Designing an antibody Fv against a Mariprofundus pentapeptide repeat protein

An arginine stands out at this site, in a loop just past a helix that presents glutamate, threonine and leucine side chains. The target is a pentapeptide repeat-containing protein from Mariprofundus, and the binder is an antibody Fv.

Target sequence: MEDVTDNPLKKKICRLLQDGMVEEVNTLLAGRDVFSLAGANLRSANLQGLHANGIDFSNAYFRSANLKGLDMRSCTLEGASLHGAKIAGTYFPEELMPDEILLSVSHGTRLRYR

Starting design: VH: QVQLVQSGAEVKKPGSSVKVSCKASGGSIRKYIISWVRQAPGQGLEWMGWIYPRVSLTNYAQKFQGRVIITADESSNTAYMELNSLKSEDTAVYYCAKINTDRSPPGGRDGDGSFDIWGQGTMVTVSS VL: DIVLTQTPLSLPVSLGDQASISCRSSQSFLSRSYSKLMHWYLQKPGQSPKLLIYKVSNRASGVPDRFSGSGSGTDFTLKISRVEAEDLGVYFCSQASDNNPYTFGAGTKLELK

Predicted complex (target, then binder):
């Protein structure tokens, strides 16, 4: 049975991301095809350079975060909020329609997969 | 090439502590995630925890939480594992190993999370 | 916690035989988990373990092509097409979970009959 309770490493990873330590997070998450950051508070975080493959960002908060250039196609983003996030060059999962993304960026609505 | 060399065998009494060292050569320990794994006689492998010295971050297996302390000294390029309140069940060979987090493999983006370099092991015997 | 069950625990062979070792994980994809991180290690007598196969099917540097790994879901297999004397020892499968622990199988001893 896969355990979905909070991972102690999750809190440490969230703090590192909030501090802009993206390359250190890349090192810590190396060799994990998936990792849960569900519900993470990443408001105003600069995530440029993050290797986001396989990260579960369900219900995460990206208000005013910098997501420029991230490849998020293999992420889970359902329920996340992008209010005011910088998304230039960001690749999103196929399940998210452009209008849904733009609505979240402009109004902070939670992303819904189609 | 990266190599990990461990301290020598130890004999300890129940209730005492042991501190095993793991000295790296061929690379700076500060950039590695160093894991500790033990193997009781005739038994399998059991992960204990790791340290990432660059950010002074440790992660311990729940079984060892509260008894194990993993540290690193960057000036000596050495990681340490200290196990407290020893019991006879702690008799084992203790290994340090480097987690592969490097992008060195051809075609790789990140490392694969395997233990790619192992120390030679340190026998710790706990007996009265 | 994930439990990895290896079979057989002992595998007697003659040199030149094909050998097959199974590793079964106690967990499947109940959420977005993680079976692709199966690794195999060989521990020769008196030595530390050495990486043999990473991420199910990729041979580590220097590992001969007579070794192959396969599997998905909960069931994984290591095969040796023609056993040589240097292949004798104990084989461990390993898997990491997203919480933390590296879990190892109990080992399969490949030995001459």
């Amino acid at each position: 049975m896969e355990d979905v309770t909070d991972n102690p490493l999750k809190k440490k990873i969230c703090r590192l991301l909030q501090d802009g330590m993206v390359e250190e997070v890349n090192t810590l998450l190396a060799g994990r095809d998936v990792f849960s950051l569900a519900g993470a508070n990443l408001r105003s975080a600069n995530l440029q350079g993050l290797h986001a493959n396989g990260i579960d960002f369900s219900n995460a908060y990206f208000r005013s975060a910098n997501l420029k250039g991230l490849d998020m196609r293999s992420c889970t983003l359902e329920g996340a909020s992008l209010h005011g996030a910088k998304i230039a060059g960001t690749y999103f999962p196929e399940e998210l329609m452009p209008d849904e993304i733009l609505l979240s960026v402009s109004h902070g609505t939670r992303l819904r997969y189609r | 090439q990266v190599q990990l060399v461990q301290s020598g065998a130890e004999v300890k009494k129940p209730g005492s502590s042991v501190k095993v060292s793991c000295k790296a050569s061929g690379g700076s320990i500060r950039k590695y995630i160093i894991s500790w794994v033990r193997q009781a006689p005739g038994q399998g492998l059991e992960w204990m925890g790791w340290i990432y010295p660059r950010v002074s971050l440790t992660n311990y297996a729940q079984k060892f939480q509260g008894r194990v302390i993993i540290t690193a000294d960057e000036s000596s390029n050495t990681a340490y594992m200290e196990l407290n309140s020893l019991k006879s069940e702690d008799t084992a060979v203790y290994y340090c190993a480097k987690i592969n987090t490097d992008r060195s493999p051809p075609g790789g983006r990140d490392g694969d999370g395997s233990f790619d370099i192992w120390g030679q092991g340190t026998m710790v015997t706990v007996s009265s | 916690d994930i439990v990895l069950t290896q079979t057989p625990l002992s595998l007697p062979v003659s040199l030149g035989d094909q050998a097959s070792i199974s590793c079964r994980s106690s967990q499947s994809f109940l959420s977005r988990s993680y079976s692709k991180l199966m690794h195999w290690y060989l521990q020769k007598p008196g030595q530390s373990p050495k990486l043999l196969i990473y991420k199910v099917s990729n041979r580590a540097s220097g590992v001969p092509d007579r070794f192959s790994g396969s599997g998905s879901g909960t069931d994984f297999t290591l095969k040796i097409s023609r056993v040589e004397a240097e292949d004798l020892g104990v084989y461990f499968c390993s898997q990491a979970s997203d919480n933390n622990p590296y879990t190892f199988g109990a080992g399969t001893k490949l030995e001459l009959k």

All structures and effects here come from computation, not experiment. Numbering is sequential along each chain. Each mutant is made from, and compared with, the best design so far, called the template.

1. For heavy-chain Tyr52 to Phe with Asn100 to Gln, predicted binding is much lower. In the template, Tyr52 of CDR-H2 rests against target Glu24, Thr27 and Leu28, while Asn100 makes no lasting contact. The mutant cannot be placed reliably on the target. The lost hydroxyl may matter, but so may an indirect effect of Gln100 on CDR-H3.

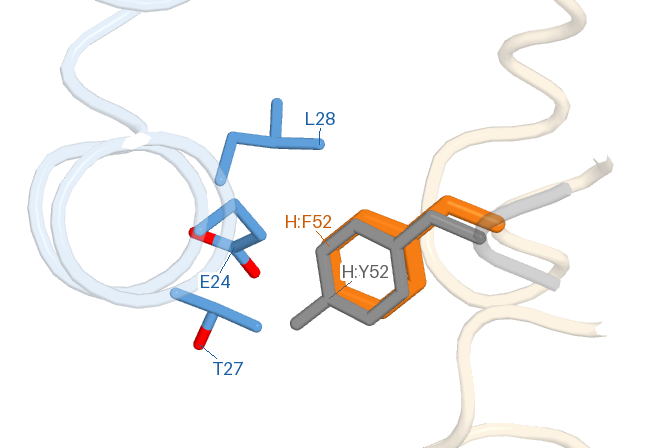
Heavy-chain Tyr52 to Phe, with the old side chain gray, the new one orange, and target Glu24, Thr27 and Leu28 blue. Each close-up shows one of several predicted models, with close polar atoms joined by dashes; the text goes by what most predictions agree on, which may be fewer bonds.

2. With heavy-chain Tyr52 to Asp and light-chain Ser31 to Thr, the binder is expected to bind far less tightly. No convincing complex forms. Ser31 has no stable contact to lose, so suspicion falls on trading an aromatic ring for a carboxylate near target Glu24.

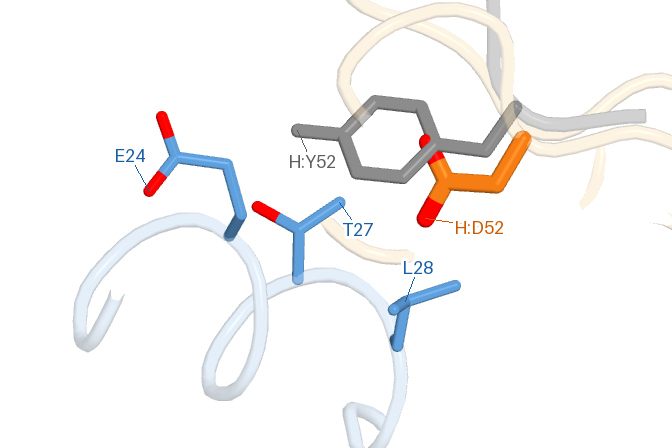
Heavy-chain Tyr52 to Asp, overlaid on the template's pose beside target Glu24, Thr27 and Leu28.

3. Consider heavy-chain Arg54 to Phe and Arg103 to Met with light-chain Lys36 to Ile and Asp98 to Asn, which together worsen predicted binding. In the template, Arg54 meets target Glu24, Arg103 hydrogen-bonds to target His51, Lys36 grazes target Asp33, and Asp98 contacts target Asn7 and Phe35. Every substitution removes a charge, and without a dependable mutant structure none can be singled out.

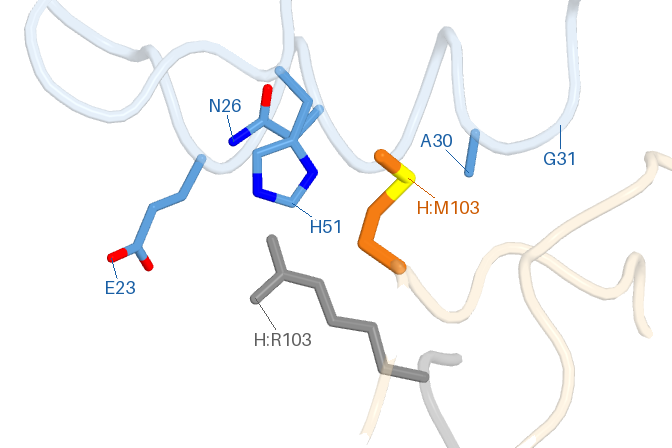
Heavy-chain Arg103 to Met near target Glu23, Asn26 and His51.

4. The light-chain Lys36 to Arg and Ala96 to Leu substitutions enhance computed affinity. Ala96 makes no regular contact, whereas Leu96 lies against target Arg32, whose long aliphatic stem suits a hydrophobic neighbour. Arg36 loses the faint touch on target Asp33, and heavy-chain Arg103 loses its hydrogen bond to target His51. The new packing is a plausible explanation, though it is not isolated. Both substitutions enter the template.

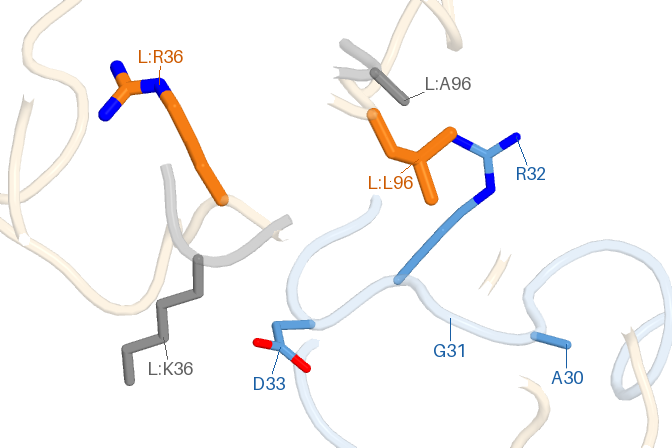
Light-chain Ala96 to Leu and Lys36 to Arg along target Ala30 through Asp33.

5. Once heavy-chain Thr101 to Tyr and Arg109 to Thr are made, the modelled interaction is severely undermined. Thr101 fits against target Thr27 and Ala30, and Arg109 against target His51, but the mutant's placement is uncertain. Tyrosine may crowd the helix, or threonine may be too short to reach the histidine.

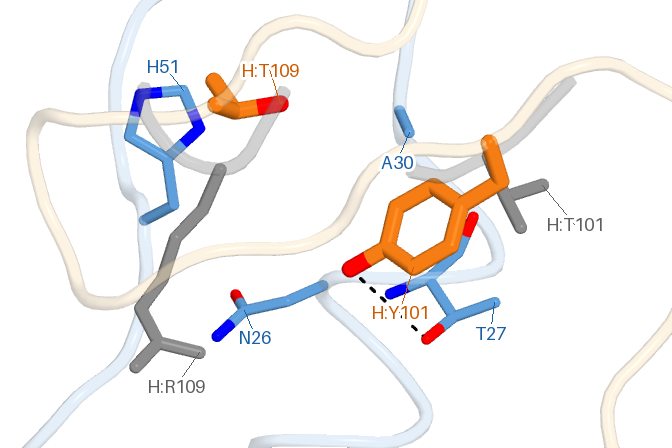
Heavy-chain Thr101 to Tyr and Arg109 to Thr with target Thr27, Ala30 and His51.

6. For light-chain Tyr34 to Asn, Asp98 to Glu, Asn99 to Asp and Asn100 to Leu, predicted binding is higher. Previously disengaged, position 100 now packs against target Leu9 and Arg32. Glu98 makes a backbone hydrogen bond to that arginine, and light-chain Arg36 gains a salt bridge with target Asp33. These gains apparently outweigh losing Tyr34's packing with target Met1 and Val34, Asp98's salt bridge with target Lys10, and Asn99's hydrogen bonds, even with Asp99 near the like-charged target Glu2. All four are carried forward.

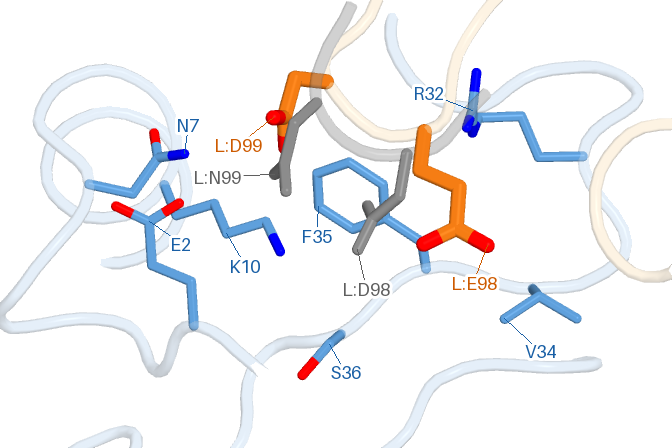
Light-chain Asp98 to Glu and Asn99 to Asp among target Glu2, Asn7, Lys10 and Arg32.

7. With heavy-chain Tyr52 to Asn and Arg103 to Lys, plus light-chain Ser33 to Lys and Leu96 to Gln, expected binding is far weaker. No credible pose emerges. Polar amides replace both the ring on the target helix and the leucine on target Arg32, probably costing packing. The contacts of Arg103 with target Glu23 and Ser33 with target Val34 may also suffer.

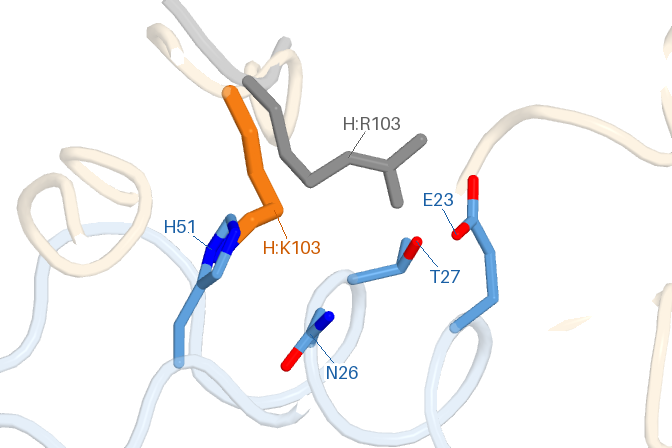
Heavy-chain Arg103 to Lys, overlaid on the template's pose near target Glu23, Asn26 and His51.

8. Consider light-chain Leu37 to Thr and Pro101 to Leu, which improve computed binding. Leu37 leans on target Arg32, while the smaller Thr37 only brushes target Gly31. Position 101 has no persistent contact before or after. Light-chain Lys55 gains a salt bridge with target Asp33, so the benefit may come indirectly from the loops resettling. This mutant becomes the template.

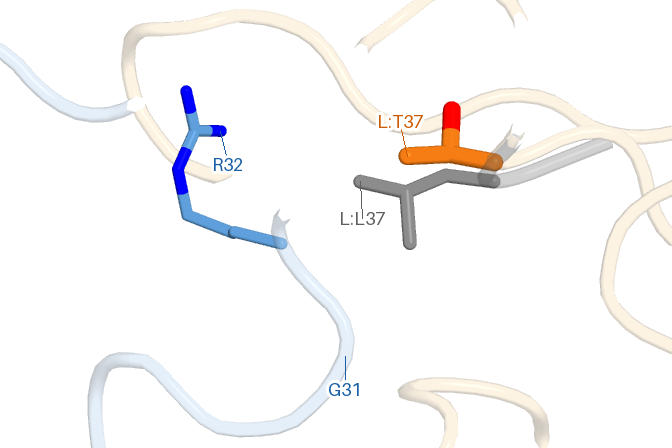
Light-chain Leu37 to Thr beside target Gly31 and Arg32.

9. The heavy-chain Asp112 to His and light-chain Asp99 to Tyr substitutions are roughly neutral for predicted affinity. Position 112 skims target Gly31 either way. Tyr99 replaces the like-charge pairing at target Glu2 with a hydrogen bond and packs against target Asn7 and Lys10. These better-looking contacts don't explain the flat result. The template stays.

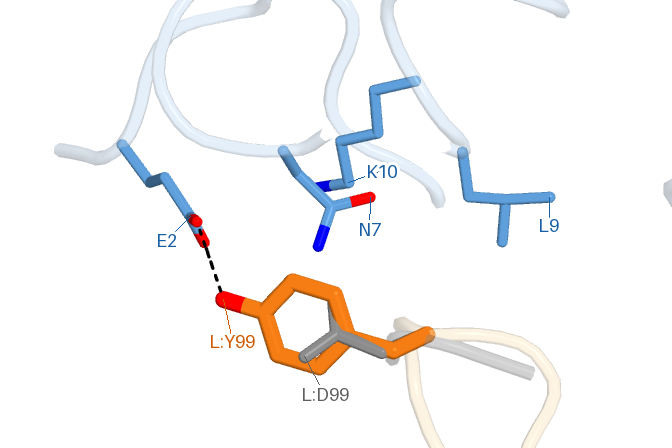
Light-chain Asp99 to Tyr with target Glu2, Asn7, Leu9 and Lys10.

10. Once heavy-chain Lys31 to Leu, Ile33 to His and Asp112 to Thr are combined with light-chain Asp99 to Gln, the predicted interaction is greatly weakened. The mutant has no trustworthy pose. Lys31 and Asp112 are marginal contacts, and Asp99 proved replaceable in the previous mutant. Ile33 covers target Thr27 and Leu28, making polar histidine there the likeliest problem.

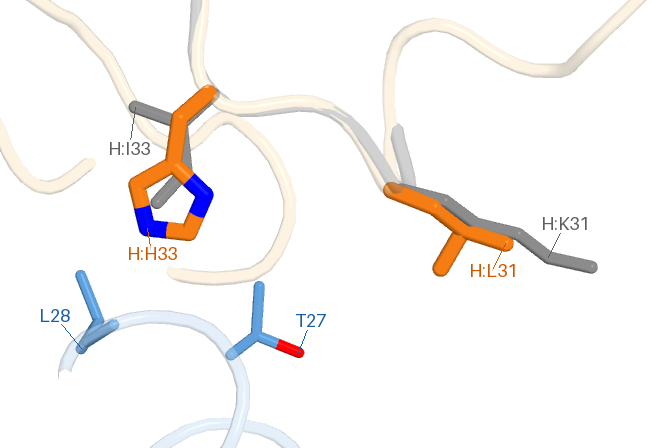
Heavy-chain Ile33 to His and Lys31 to Leu, overlaid on the template's pose at target Thr27 and Leu28.

11. For heavy-chain Arg54 to Lys, Arg103 to Pro and Pro106 to Ser with light-chain Arg36 to Lys, computed binding is about steady. Lys54 keeps the salt bridge with target Glu24, and position 106 stays uninvolved. Pro103 gives up contacts with target Asn26, Ala30 and His51, perhaps offset as Lys36 gains a backbone hydrogen bond to target Asp33. The template is unchanged.

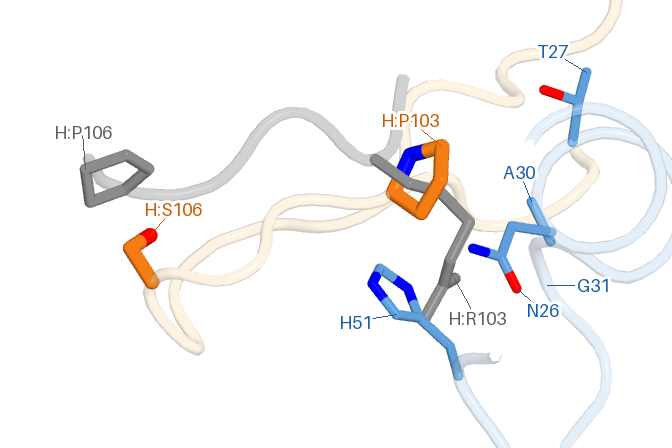
Heavy-chain Arg103 to Pro and Pro106 to Ser near target Asn26, Ala30 and His51.

12. With heavy-chain Thr101 to Ile and light-chain Ser97 to Thr, the binder is expected to bind less tightly. Ile101 retains the packing against target Thr27 and Ala30, but position 97 loses its backbone hydrogen bond to target Arg32. Threonine's extra methyl may shift CDR-L3, although a cost from isoleucine cannot be excluded.

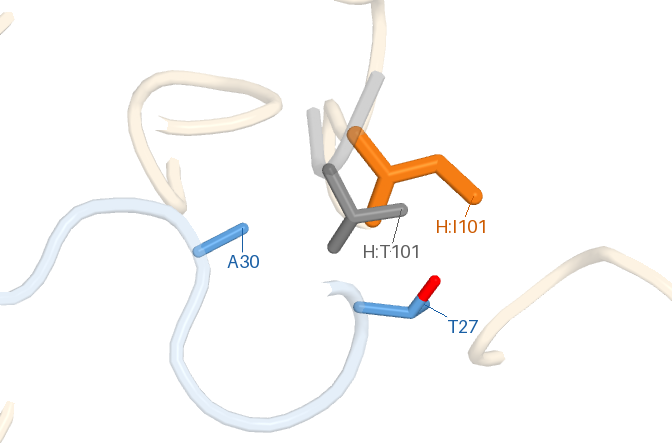
Heavy-chain Thr101 to Ile against target Thr27 and Ala30.

13. Consider heavy-chain Tyr52 to Arg and Asn59 to Trp with light-chain Asn34 to Lys and Lys55 to His, which sharply worsen modelled binding. Tyr52's ring is removed, and bulk is added near target Leu9. In the template, Asn34 hydrogen-bonds to the backbone of target Asp33 and Val34, while Lys55 pairs with that aspartate. The mutant's pose is unresolved, and either chain could be responsible.

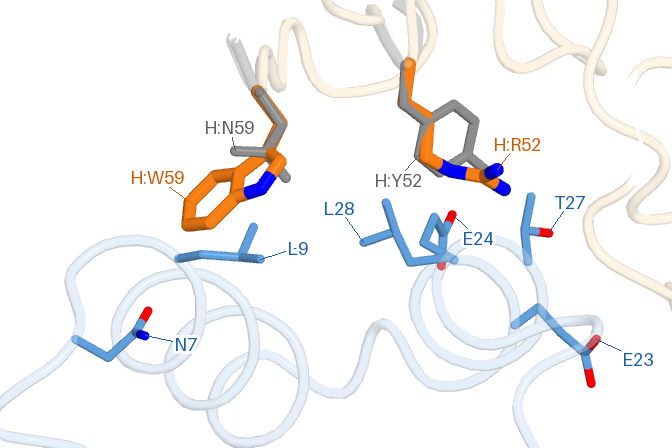
Heavy-chain Tyr52 to Arg and Asn59 to Trp, overlaid on the template's pose near target Leu9, Glu24, Thr27 and Leu28.

14. The heavy-chain Ile33 to Tyr and light-chain Arg32 to Ile substitutions greatly reduce predicted affinity. No reliable complex results. The light-chain arginine only grazes target Val34 and Thr76, so the more probable cause is a ring fitting poorly where isoleucine meets target Thr27 and Leu28, as may also be true of histidine.

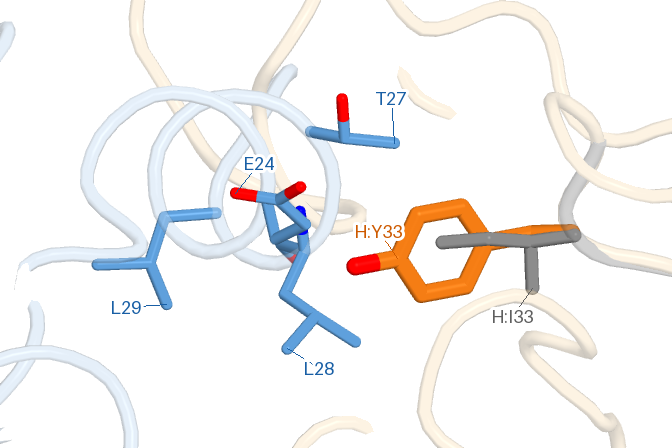
Heavy-chain Ile33 to Tyr, overlaid on the template's pose beside target Glu24, Thr27, Leu28 and Leu29.

The best design is mutant 8, predicted to bind far better than the start, with a confidently modelled interface. Its heavy chain is unchanged, and its light chain carries Asn34, Arg36, Thr37, Leu96, Glu98, Asp99, Leu100 and Leu101.

Final design: VH: QVQLVQSGAEVKKPGSSVKVSCKASGGSIRKYIISWVRQAPGQGLEWMGWIYPRVSLTNYAQKFQGRVIITADESSNTAYMELNSLKSEDTAVYYCAKINTDRSPPGGRDGDGSFDIWGQGTMVTVSS VL: DIVLTQTPLSLPVSLGDQASISCRSSQSFLSRSNSRTMHWYLQKPGQSPKLLIYKVSNRASGVPDRFSGSGSGTDFTLKISRVEAEDLGVYFCSQLSEDLLYTFGAGTKLELK

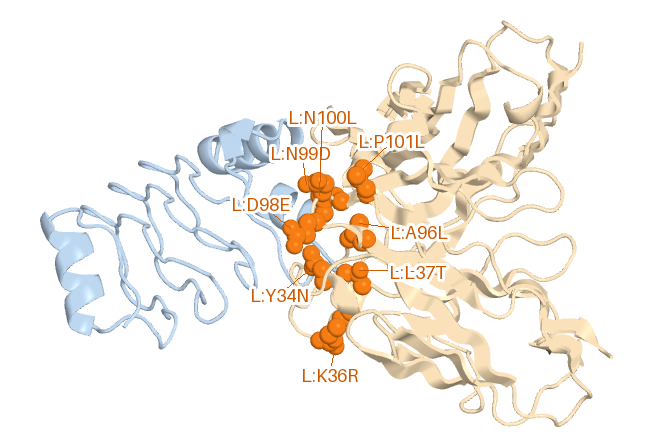
The final complex, with the target pale blue, the binder pale orange and side chains that differ from the start as orange spheres.

Around target Glu24, Thr27 and Leu28, the predictions favor a hydrophobic and aromatic surface of heavy-chain Ile33, Trp50, Tyr52, Val55 and Leu57, flanked by a positive charge at 54 and a small threonine at 101. At target Arg32, they favor light-chain leucines at 96 and 100 and backbone hydrogen bonds from Ser97 and Glu98. Polar light-chain Asn34 and positive Lys55 hold the loop at target Asp33.

Although every substitution was tested alongside others, the predictions argue against replacing heavy-chain Tyr52, putting rings at heavy-chain 33 or 101, or disturbing light-chain Ser97. Extra contacts near target Glu2 bring no evident gain, so the favored approach is to preserve the heavy-chain packing on the helix and build light-chain contacts around the target's arginine loop.